# Fitting a nanobody to a Streptomyces peptidoglycan-binding protein

How do you grip a surface that mixes oily side chains, charges and bare backbone? This site on a Streptomyces peptidoglycan-binding protein has all three: a helix sets valine, leucine and tyrosine among charged residues, while a neighboring loop offers two glycines and an isoleucine.

Target sequence: MVNDSLMPGVPSPPPRQVGSPAPDVPDSPLPEIPGTGVLRQGDSGHGVYELQVRLLQVPNVYDGGAIDGRYGTELRAAVARFQEWYGIRGDETGVYGDNTRHALMLRTK

Starting nanobody: AVQLQASGGGFVQPGGSLRLSCAASGFTSSNSIMGWFRQAPGKEREFVSSIHLSSGNTNYADSVKGRFTISRDNSKNTVYLQMNSLRAEDTATYYCAKFVFRSGGKLKTYWGQGTQVTVSS

Backbone model:
Amino acid sequence: MVNDSLMPGVPSPPPRQVGSPAPDVPDSPLPEIPGTGVLRQGDSGHGVYELQVRLLQVPNVYDGGAIDGRYGTELRAAVARFQEWYGIRGDETGVYGDNTRHALMLRTK
Amino acid sequence: AVQLQASGGGFVQPGGSLRLSCAASGFTSSNSIMGWFRQAPGKEREFVSSIHLSSGNTNYADSVKGRFTISRDNSKNTVYLQMNSLRAEDTATYYCAKFVFRSGGKLKTYWGQGTQVTVSS
């Protein structure tokens, strides 16, 4: 059954998300989100994908947002709105830095 | 064992409609996001729509907004995609997905096998 990689019925490879360049080999060898890495407009990849999914769990900050792994204008606005609504300090407005990441993880599963 | 079963694809004329279903089984939480993605031959998989199961909040790619509607029936653990005013460019394999964050914050995405939608005159 394809429960982590949808197309080939191979054992449990987590699929790499939209925009990831690495081949979709079984054991998800794709790059993980850098632990202290900053995400900003123009970035793409797995980390952006995870950010998008997390923001969709927070009411009203990423309404109409796509899960496409691309840090565009809409995602920048959503991060800025999250920072503003929740009083996040220490990161540039619209930039997903360590303070914003910490706050978002506390509020999402 | 977790499973996502997508169905409802088929062949349809331009301007026509189809309704896709994705039944989820084996999951222990309903507080997650489910969505639809599609992939045409030679193209990257692209986002179509998502729904937050607990709140009912929906999101759509610009290319389908106004034509597609995502909905859920939590009592059946199923999400639906109503596709109206179909166009040739909507031809693709449609995949449903369920997004689950595990301990430590790592995302685990579960994918269904896909269902073919073909829009051709």

All structures and binding outcomes here are computer predictions, not measurements. Each mutant is built from and compared with the parent, the best design so far. Numbering runs sequentially along each chain, without an antibody scheme.

## Isoleucine 33 to valine, phenylalanine 99 to valine, phenylalanine 101 to tyrosine

Ile33, in the nanobody's CDR1 loop, touches target Leu56. In CDR3, Phe99 meets target Val53 and Ile67, and Phe101 meets target Val53, Arg54 and Lys109. The mutant is predicted to bind far worse, with no reliable placement. Smaller side chains may leave gaps, though no single swap can be blamed.

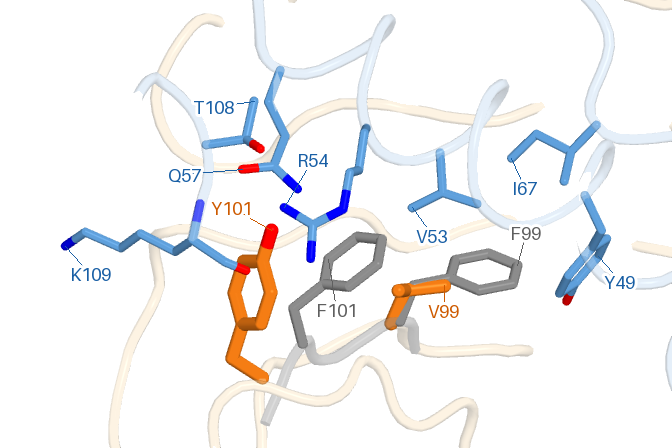
Phe101 to tyrosine and Phe99 to valine are overlaid on the parent's pose (old side chains gray, new orange) near target Val53, Arg54 and Ile67 (blue). The close-ups each come from a single predicted structure, whose polar contacts are dashed; the description keeps to bonds found in a majority of the models.

## Isoleucine 33 to proline, phenylalanine 101 to proline, glycine 105 to methionine

Ile33 and Phe101 rest against the target helix, and Gly105's backbone hydrogen-bonds to target Arg54. This mutant scores far below the parent and has no clear position. The prolines could distort their loops.

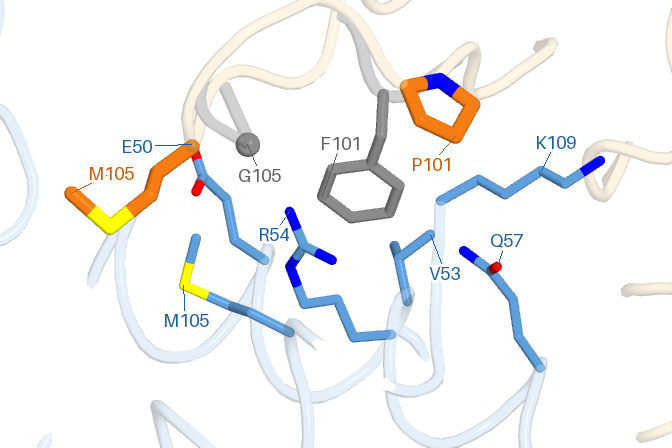
Gly105 to methionine and Phe101 to proline are overlaid near target Val53 and Arg54.

## Phenylalanine 101 to leucine

Only the ring against target Val53, Arg54 and Lys109 changes. Predicted binding is much weaker, and no dependable complex emerges. Leucine is still oily, so the position probably needs a broad, flat ring against the valine and the carbon stems of the charged residues.

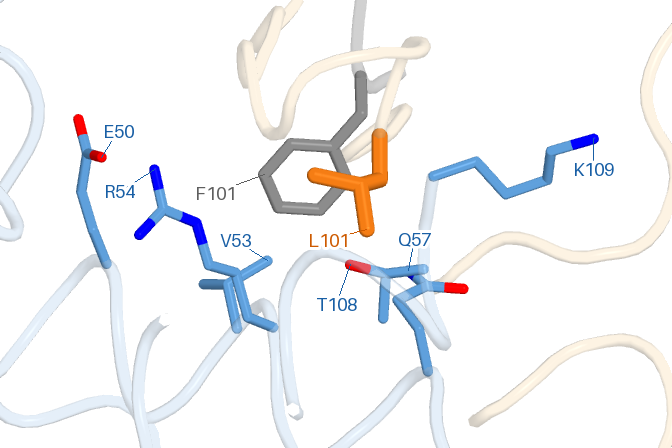
Phe101 to leucine appears beside target Val53, Arg54 and Lys109.

## Asparagine 59 to tyrosine, phenylalanine 101 to alanine, leucine 107 to arginine

Asn59, in CDR2, hydrogen-bonds to the backbone of target Gly64 and Gly65. Leu107 covers target Tyr49, Glu50 and Val53, sharing that valine with Phe101. The modelled interface deteriorates sharply, leaving contacts uncertain. Losing two hydrophobic side chains from the helix face is a plausible cause.

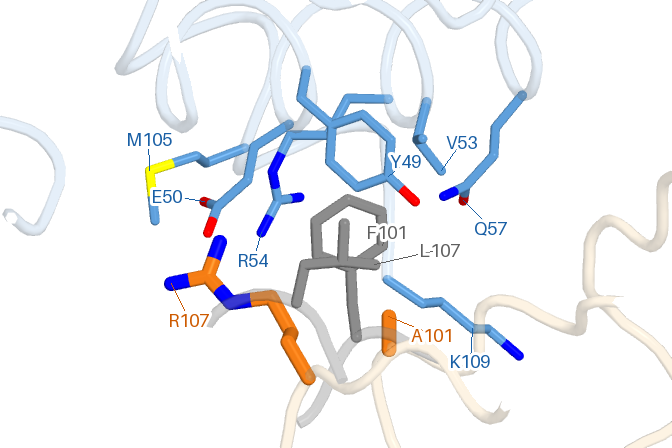
Leu107 to arginine and Phe101 to alanine are overlaid near target Tyr49, Val53 and Arg54.

## Isoleucine 33 to leucine, glycine 105 to leucine, leucine 107 to proline

The original residues meet the target helix at Leu56, at Arg54 and around Tyr49, respectively. The mutant is predicted to bind much more weakly and lacks a convincing orientation. Removing glycine and adding proline may deny CDR3 the bend it needs.

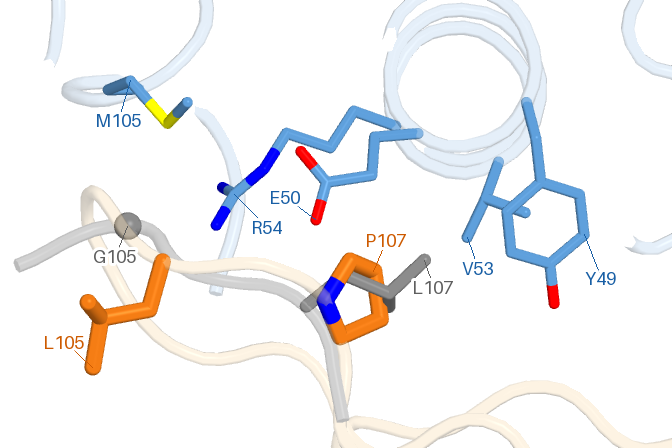
Leu107 to proline and Gly105 to leucine appear beside target Tyr49, Glu50 and Arg54.

## Histidine 52 to tyrosine, lysine 106 to arginine, lysine 108 to glutamate

His52 grazes target Leu56 and Gln57, Lys106 brushes target Glu50, and Lys108 has no lasting partner. The combination scores far below the parent and cannot be placed reliably. Such light contacts do not explain the loss.

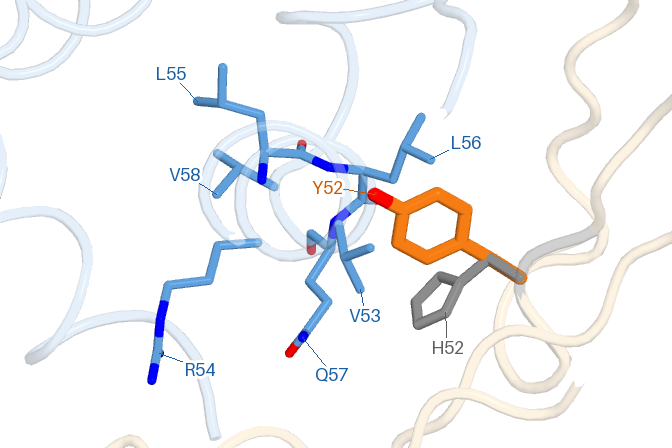
His52 to tyrosine is overlaid near target Leu56 and Gln57.

## Leucine 107 to arginine

This swap alters only the side chain over target Tyr49, Glu50 and Val53. Predicted binding is far worse, with the geometry unresolved. Arginine could in principle pair with Glu50, but its charge probably sits poorly against the tyrosine and valine.

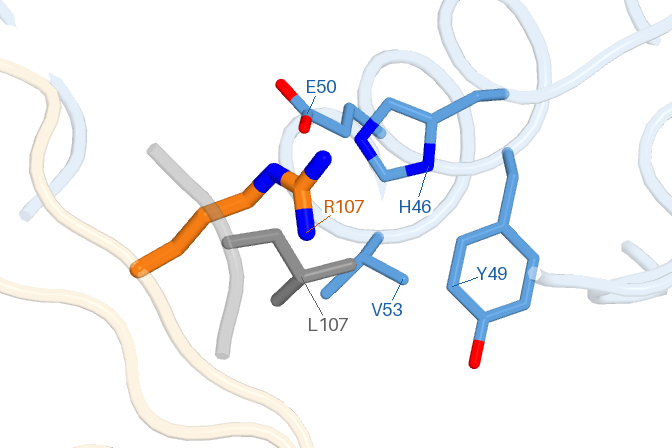
Leu107 to arginine is overlaid near target Tyr49, Glu50 and Val53.

## Asparagine 59 to aspartate, lysine 108 to glutamate, tyrosine 110 to arginine

Of these, only Asn59 steadily touches the target, at the glycine pair. The mutant scores far lower and finds no credible fit. Aspartate lacks asparagine's side-chain hydrogen-bond donor and may repel backbone oxygens, although the other swaps could contribute.

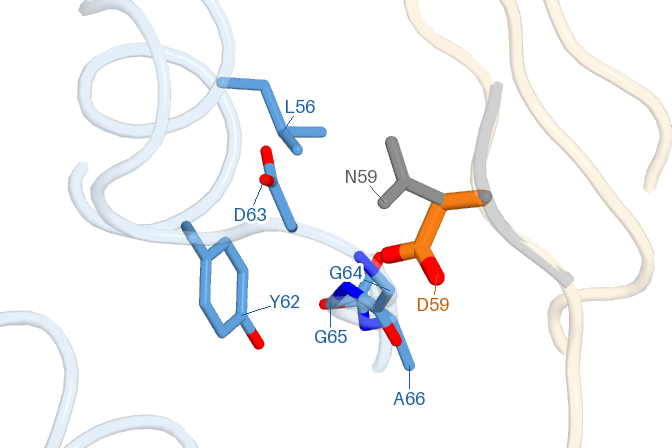
Asn59 to aspartate is overlaid near target Asp63, Gly64 and Gly65.

## Phenylalanine 101 to leucine, glycine 105 to proline, leucine 107 to proline

All three residues line the target helix between Tyr49 and Arg54. The modelled interface deteriorates badly, with no trustworthy arrangement. Leucine at 101 is already costly alone, and the prolines may add strain.

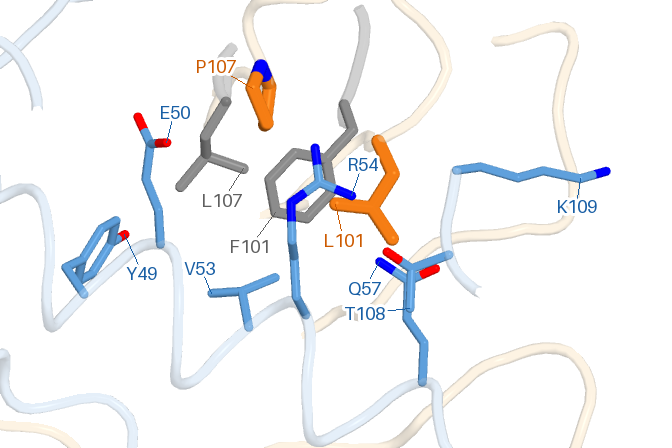
Leu107 to proline and Phe101 to leucine are overlaid near target Tyr49, Val53 and Arg54.

## Isoleucine 33 to tryptophan

Ile33 leans on target Leu56. With tryptophan there, the nanobody is predicted to bind far more weakly, and its placement is uncertain. The double ring is probably too bulky for the space.

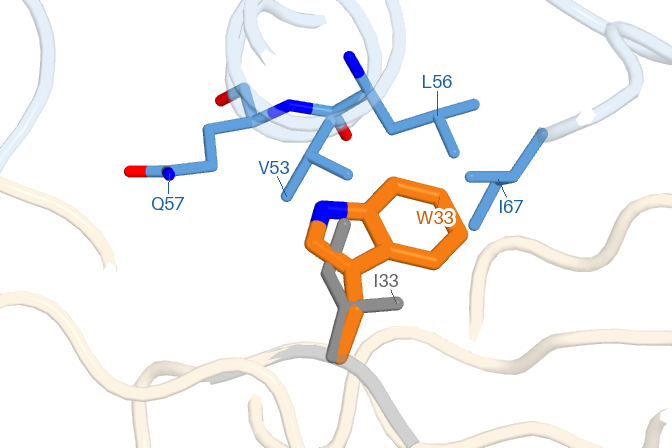
Ile33 to tryptophan is overlaid near target Leu56 and Ile67.

## Asparagine 59 to tyrosine, phenylalanine 101 to glutamate, threonine 109 to histidine

Asn59 holds the target's glycines and Phe101 its helix, while nanobody Thr109 makes no consistent contact. This mutant falls far below the parent, without a well-defined complex. Replacing the ring with a charge is one likely contributor.

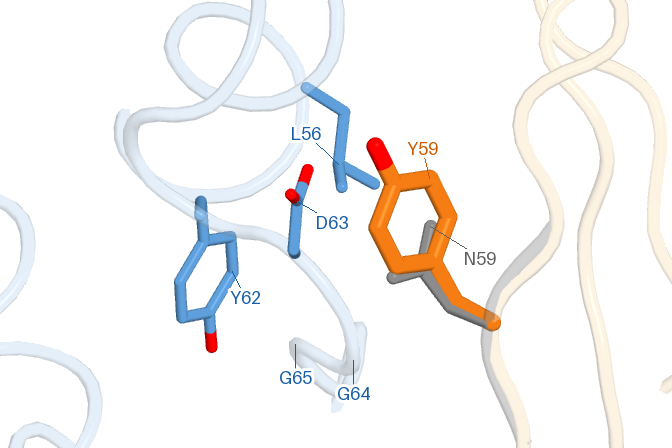
Asn59 to tyrosine is overlaid near target Gly64 and Gly65.

## Histidine 52 to glutamine, lysine 108 to glutamate, threonine 109 to isoleucine

His52 skims target Leu56 and Gln57, while Lys108 and Thr109 have no steady partners. The mutant is predicted to bind better, and all three swaps pass into the new parent.

The nanobody shifts, and Ile109 settles against target His46 and Tyr49. Leu107's backbone gains a hydrogen bond to that histidine, and Trp111 reaches target Pro13. Gln52 only brushes target Leu56, and Glu108 stays unengaged. Isoleucine's oily contact with the two rings is the likeliest benefit, though this mutant cannot separate the swaps.

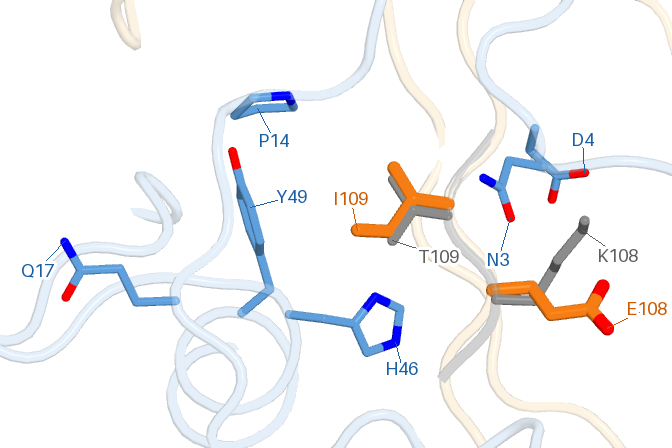
Thr109 to isoleucine and Lys108 to glutamate appear with target His46 and Tyr49.

## Asparagine 59 to threonine

Asn59 both touches and hydrogen-bonds to target Gly64 and Gly65. The modelled interface improves, so threonine is carried forward.

Thr59 still lies against the glycines but drops the hydrogen bonds. The nanobody shifts again, and Trp111 leaves target Pro13. These losses do not explain the gain; perhaps a compact, neutral side chain lets the rest of the interface settle better.

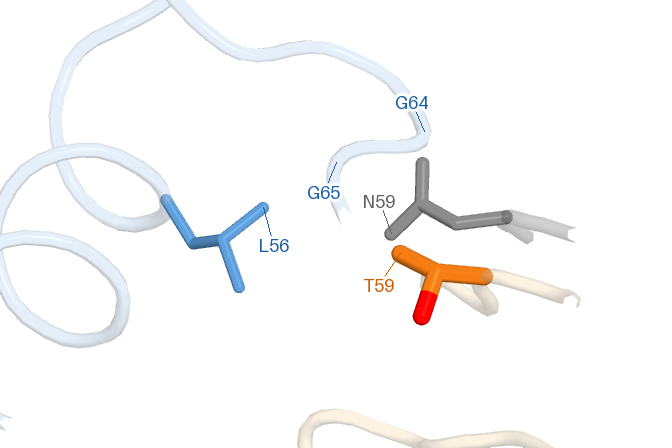
Asn59 to threonine appears beside target Leu56, Gly64 and Gly65.

## Phenylalanine 99 to tryptophan, glycine 105 to aspartate, leucine 107 to histidine

Phe99 now spans target Tyr49, Val53 and Ile67, while the backbones of Gly105 and Leu107 bond to target Arg54 and His46. Predicted binding is much worse, with no secure placement. Extra bulk and polarity may both disturb the hydrophobic center.

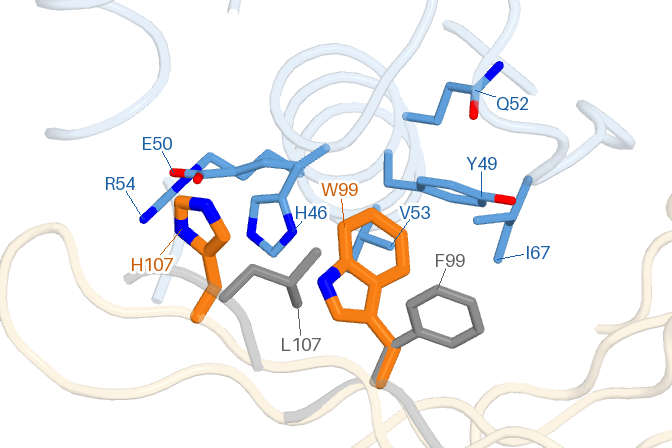
Phe99 to tryptophan and Leu107 to histidine are overlaid near target Tyr49, Val53 and Ile67.

## Phenylalanine 101 to glutamate

In this parent, Phe101 contacts target Glu50, Val53, Arg54 and Lys109. The mutant scores far below it, and new contacts cannot be assigned. The nearby positive charges apparently cannot make up for the missing ring, and Glu50 may repel the newcomer.

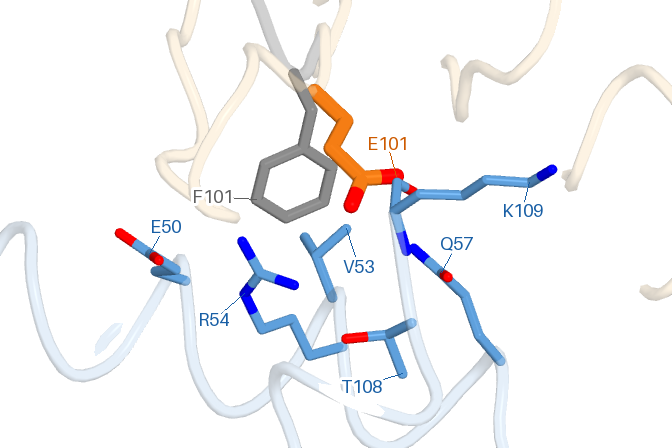
Phe101 to glutamate is overlaid near target Glu50, Arg54 and Lys109.

## Threonine 59 to isoleucine, phenylalanine 101 to tyrosine, leucine 107 to valine

Thr59 sits on the target's glycines, with Phe101 and Leu107 along its helix. The mutant is predicted to bind far more weakly. It docks differently: Ile59 just grazes target Ile67, and Tyr101 and Val107 hold nothing steadily. Even modest shape changes, taken together, seem to spoil the fit.

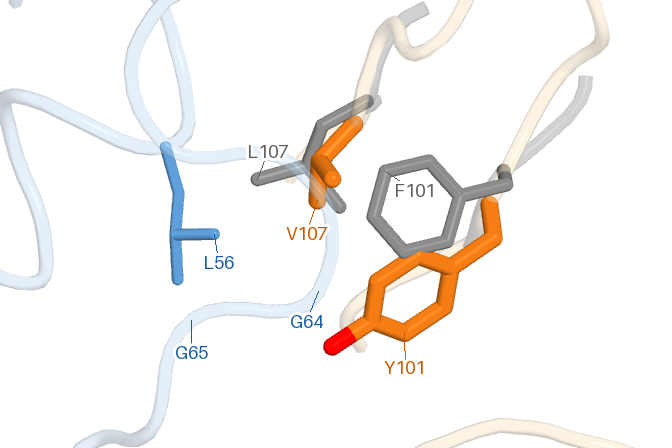
Phe101 to tyrosine and Leu107 to valine appear with target Leu56, Gly64 and Gly65, with the parent laid onto the new pose.

## Isoleucine 109 to threonine

Ile109 rests on target His46 and Tyr49, and this swap restores the starting residue. The modelled interface deteriorates greatly.

Thr109 hydrogen-bonds to target Tyr49 but gives up the packing. As the nanobody shifts, Ile33 loses target Ile67 and Phe101 trades target Glu50 for Gln57. Gains elsewhere, including a bond from Thr59 to target Gly65, do not compensate. This single swap shows that Ile109 matters, probably by covering the two rings with nonpolar surface.

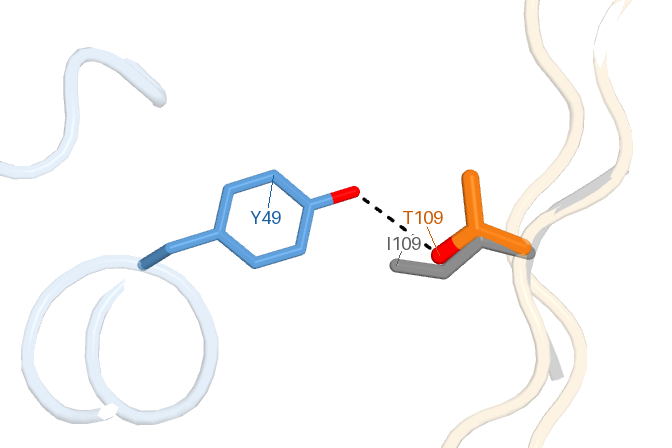
Ile109 to threonine appears beside target Tyr49, with the parent laid onto the new pose.

## Leucine 107 to glutamine

Leu107 lies against target Tyr49 and Glu50, its backbone bonded to target His46. The mutant is predicted to bind far worse, and its position is unclear. Glutamine could make the same backbone bond, so, as with arginine, the likely problem is a polar side chain on a nonpolar patch.

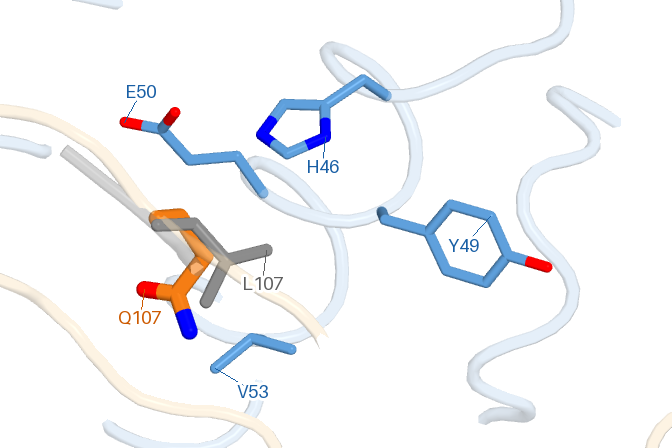
Leu107 to glutamine is overlaid near target His46, Tyr49 and Glu50.

## What this target wants from a binder

The best design combines histidine 52 to glutamine, asparagine 59 to threonine, lysine 108 to glutamate and threonine 109 to isoleucine. It is predicted to bind far better than the start, with moderate confidence in the modelled interface.

Final nanobody: AVQLQASGGGFVQPGGSLRLSCAASGFTSSNSIMGWFRQAPGKEREFVSSIQLSSGNTTYADSVKGRFTISRDNSKNTVYLQMNSLRAEDTATYYCAKFVFRSGGKLEIYWGQGTQVTVSS

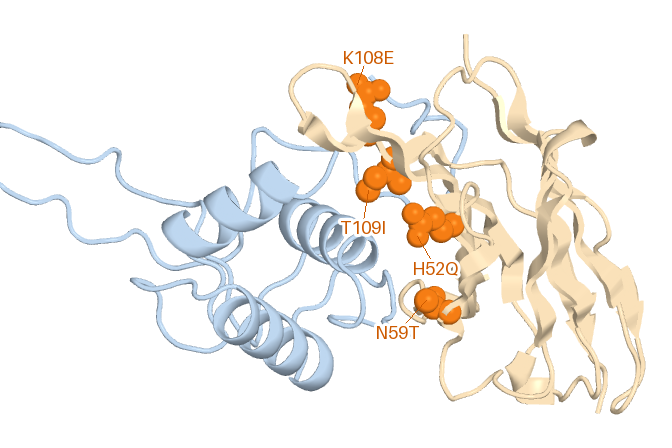
The final complex shows the target in pale blue and the nanobody in pale orange, with changed side chains as orange spheres.

The predictions favor a hydrophobic CDR3 along the target helix: a flat phenylalanine at 101, leucine at 107 and isoleucine at 109, each supported by single swaps. They also prefer isoleucine to bulky tryptophan at 33, and small, neutral threonine at 59 against the target's glycines. Phe99 and Gly105 look worth keeping, though they change only alongside other residues. Gln52 and Glu108 have no demonstrated benefit of their own.

The nanobody's framework, never varied here, completes the modelled interface. Phe37 and Phe47 press on target Ile67, and Glu44 forms a salt bridge with target Arg70.

The predictions disfavor charge or a missing ring at 101, polar side chains at 107, and trading the packing at 109 for a hydrogen bond. Combinations that put proline in the binding loops also fare poorly. Despite the charges around this site, well-fitted nonpolar contact is what scores best.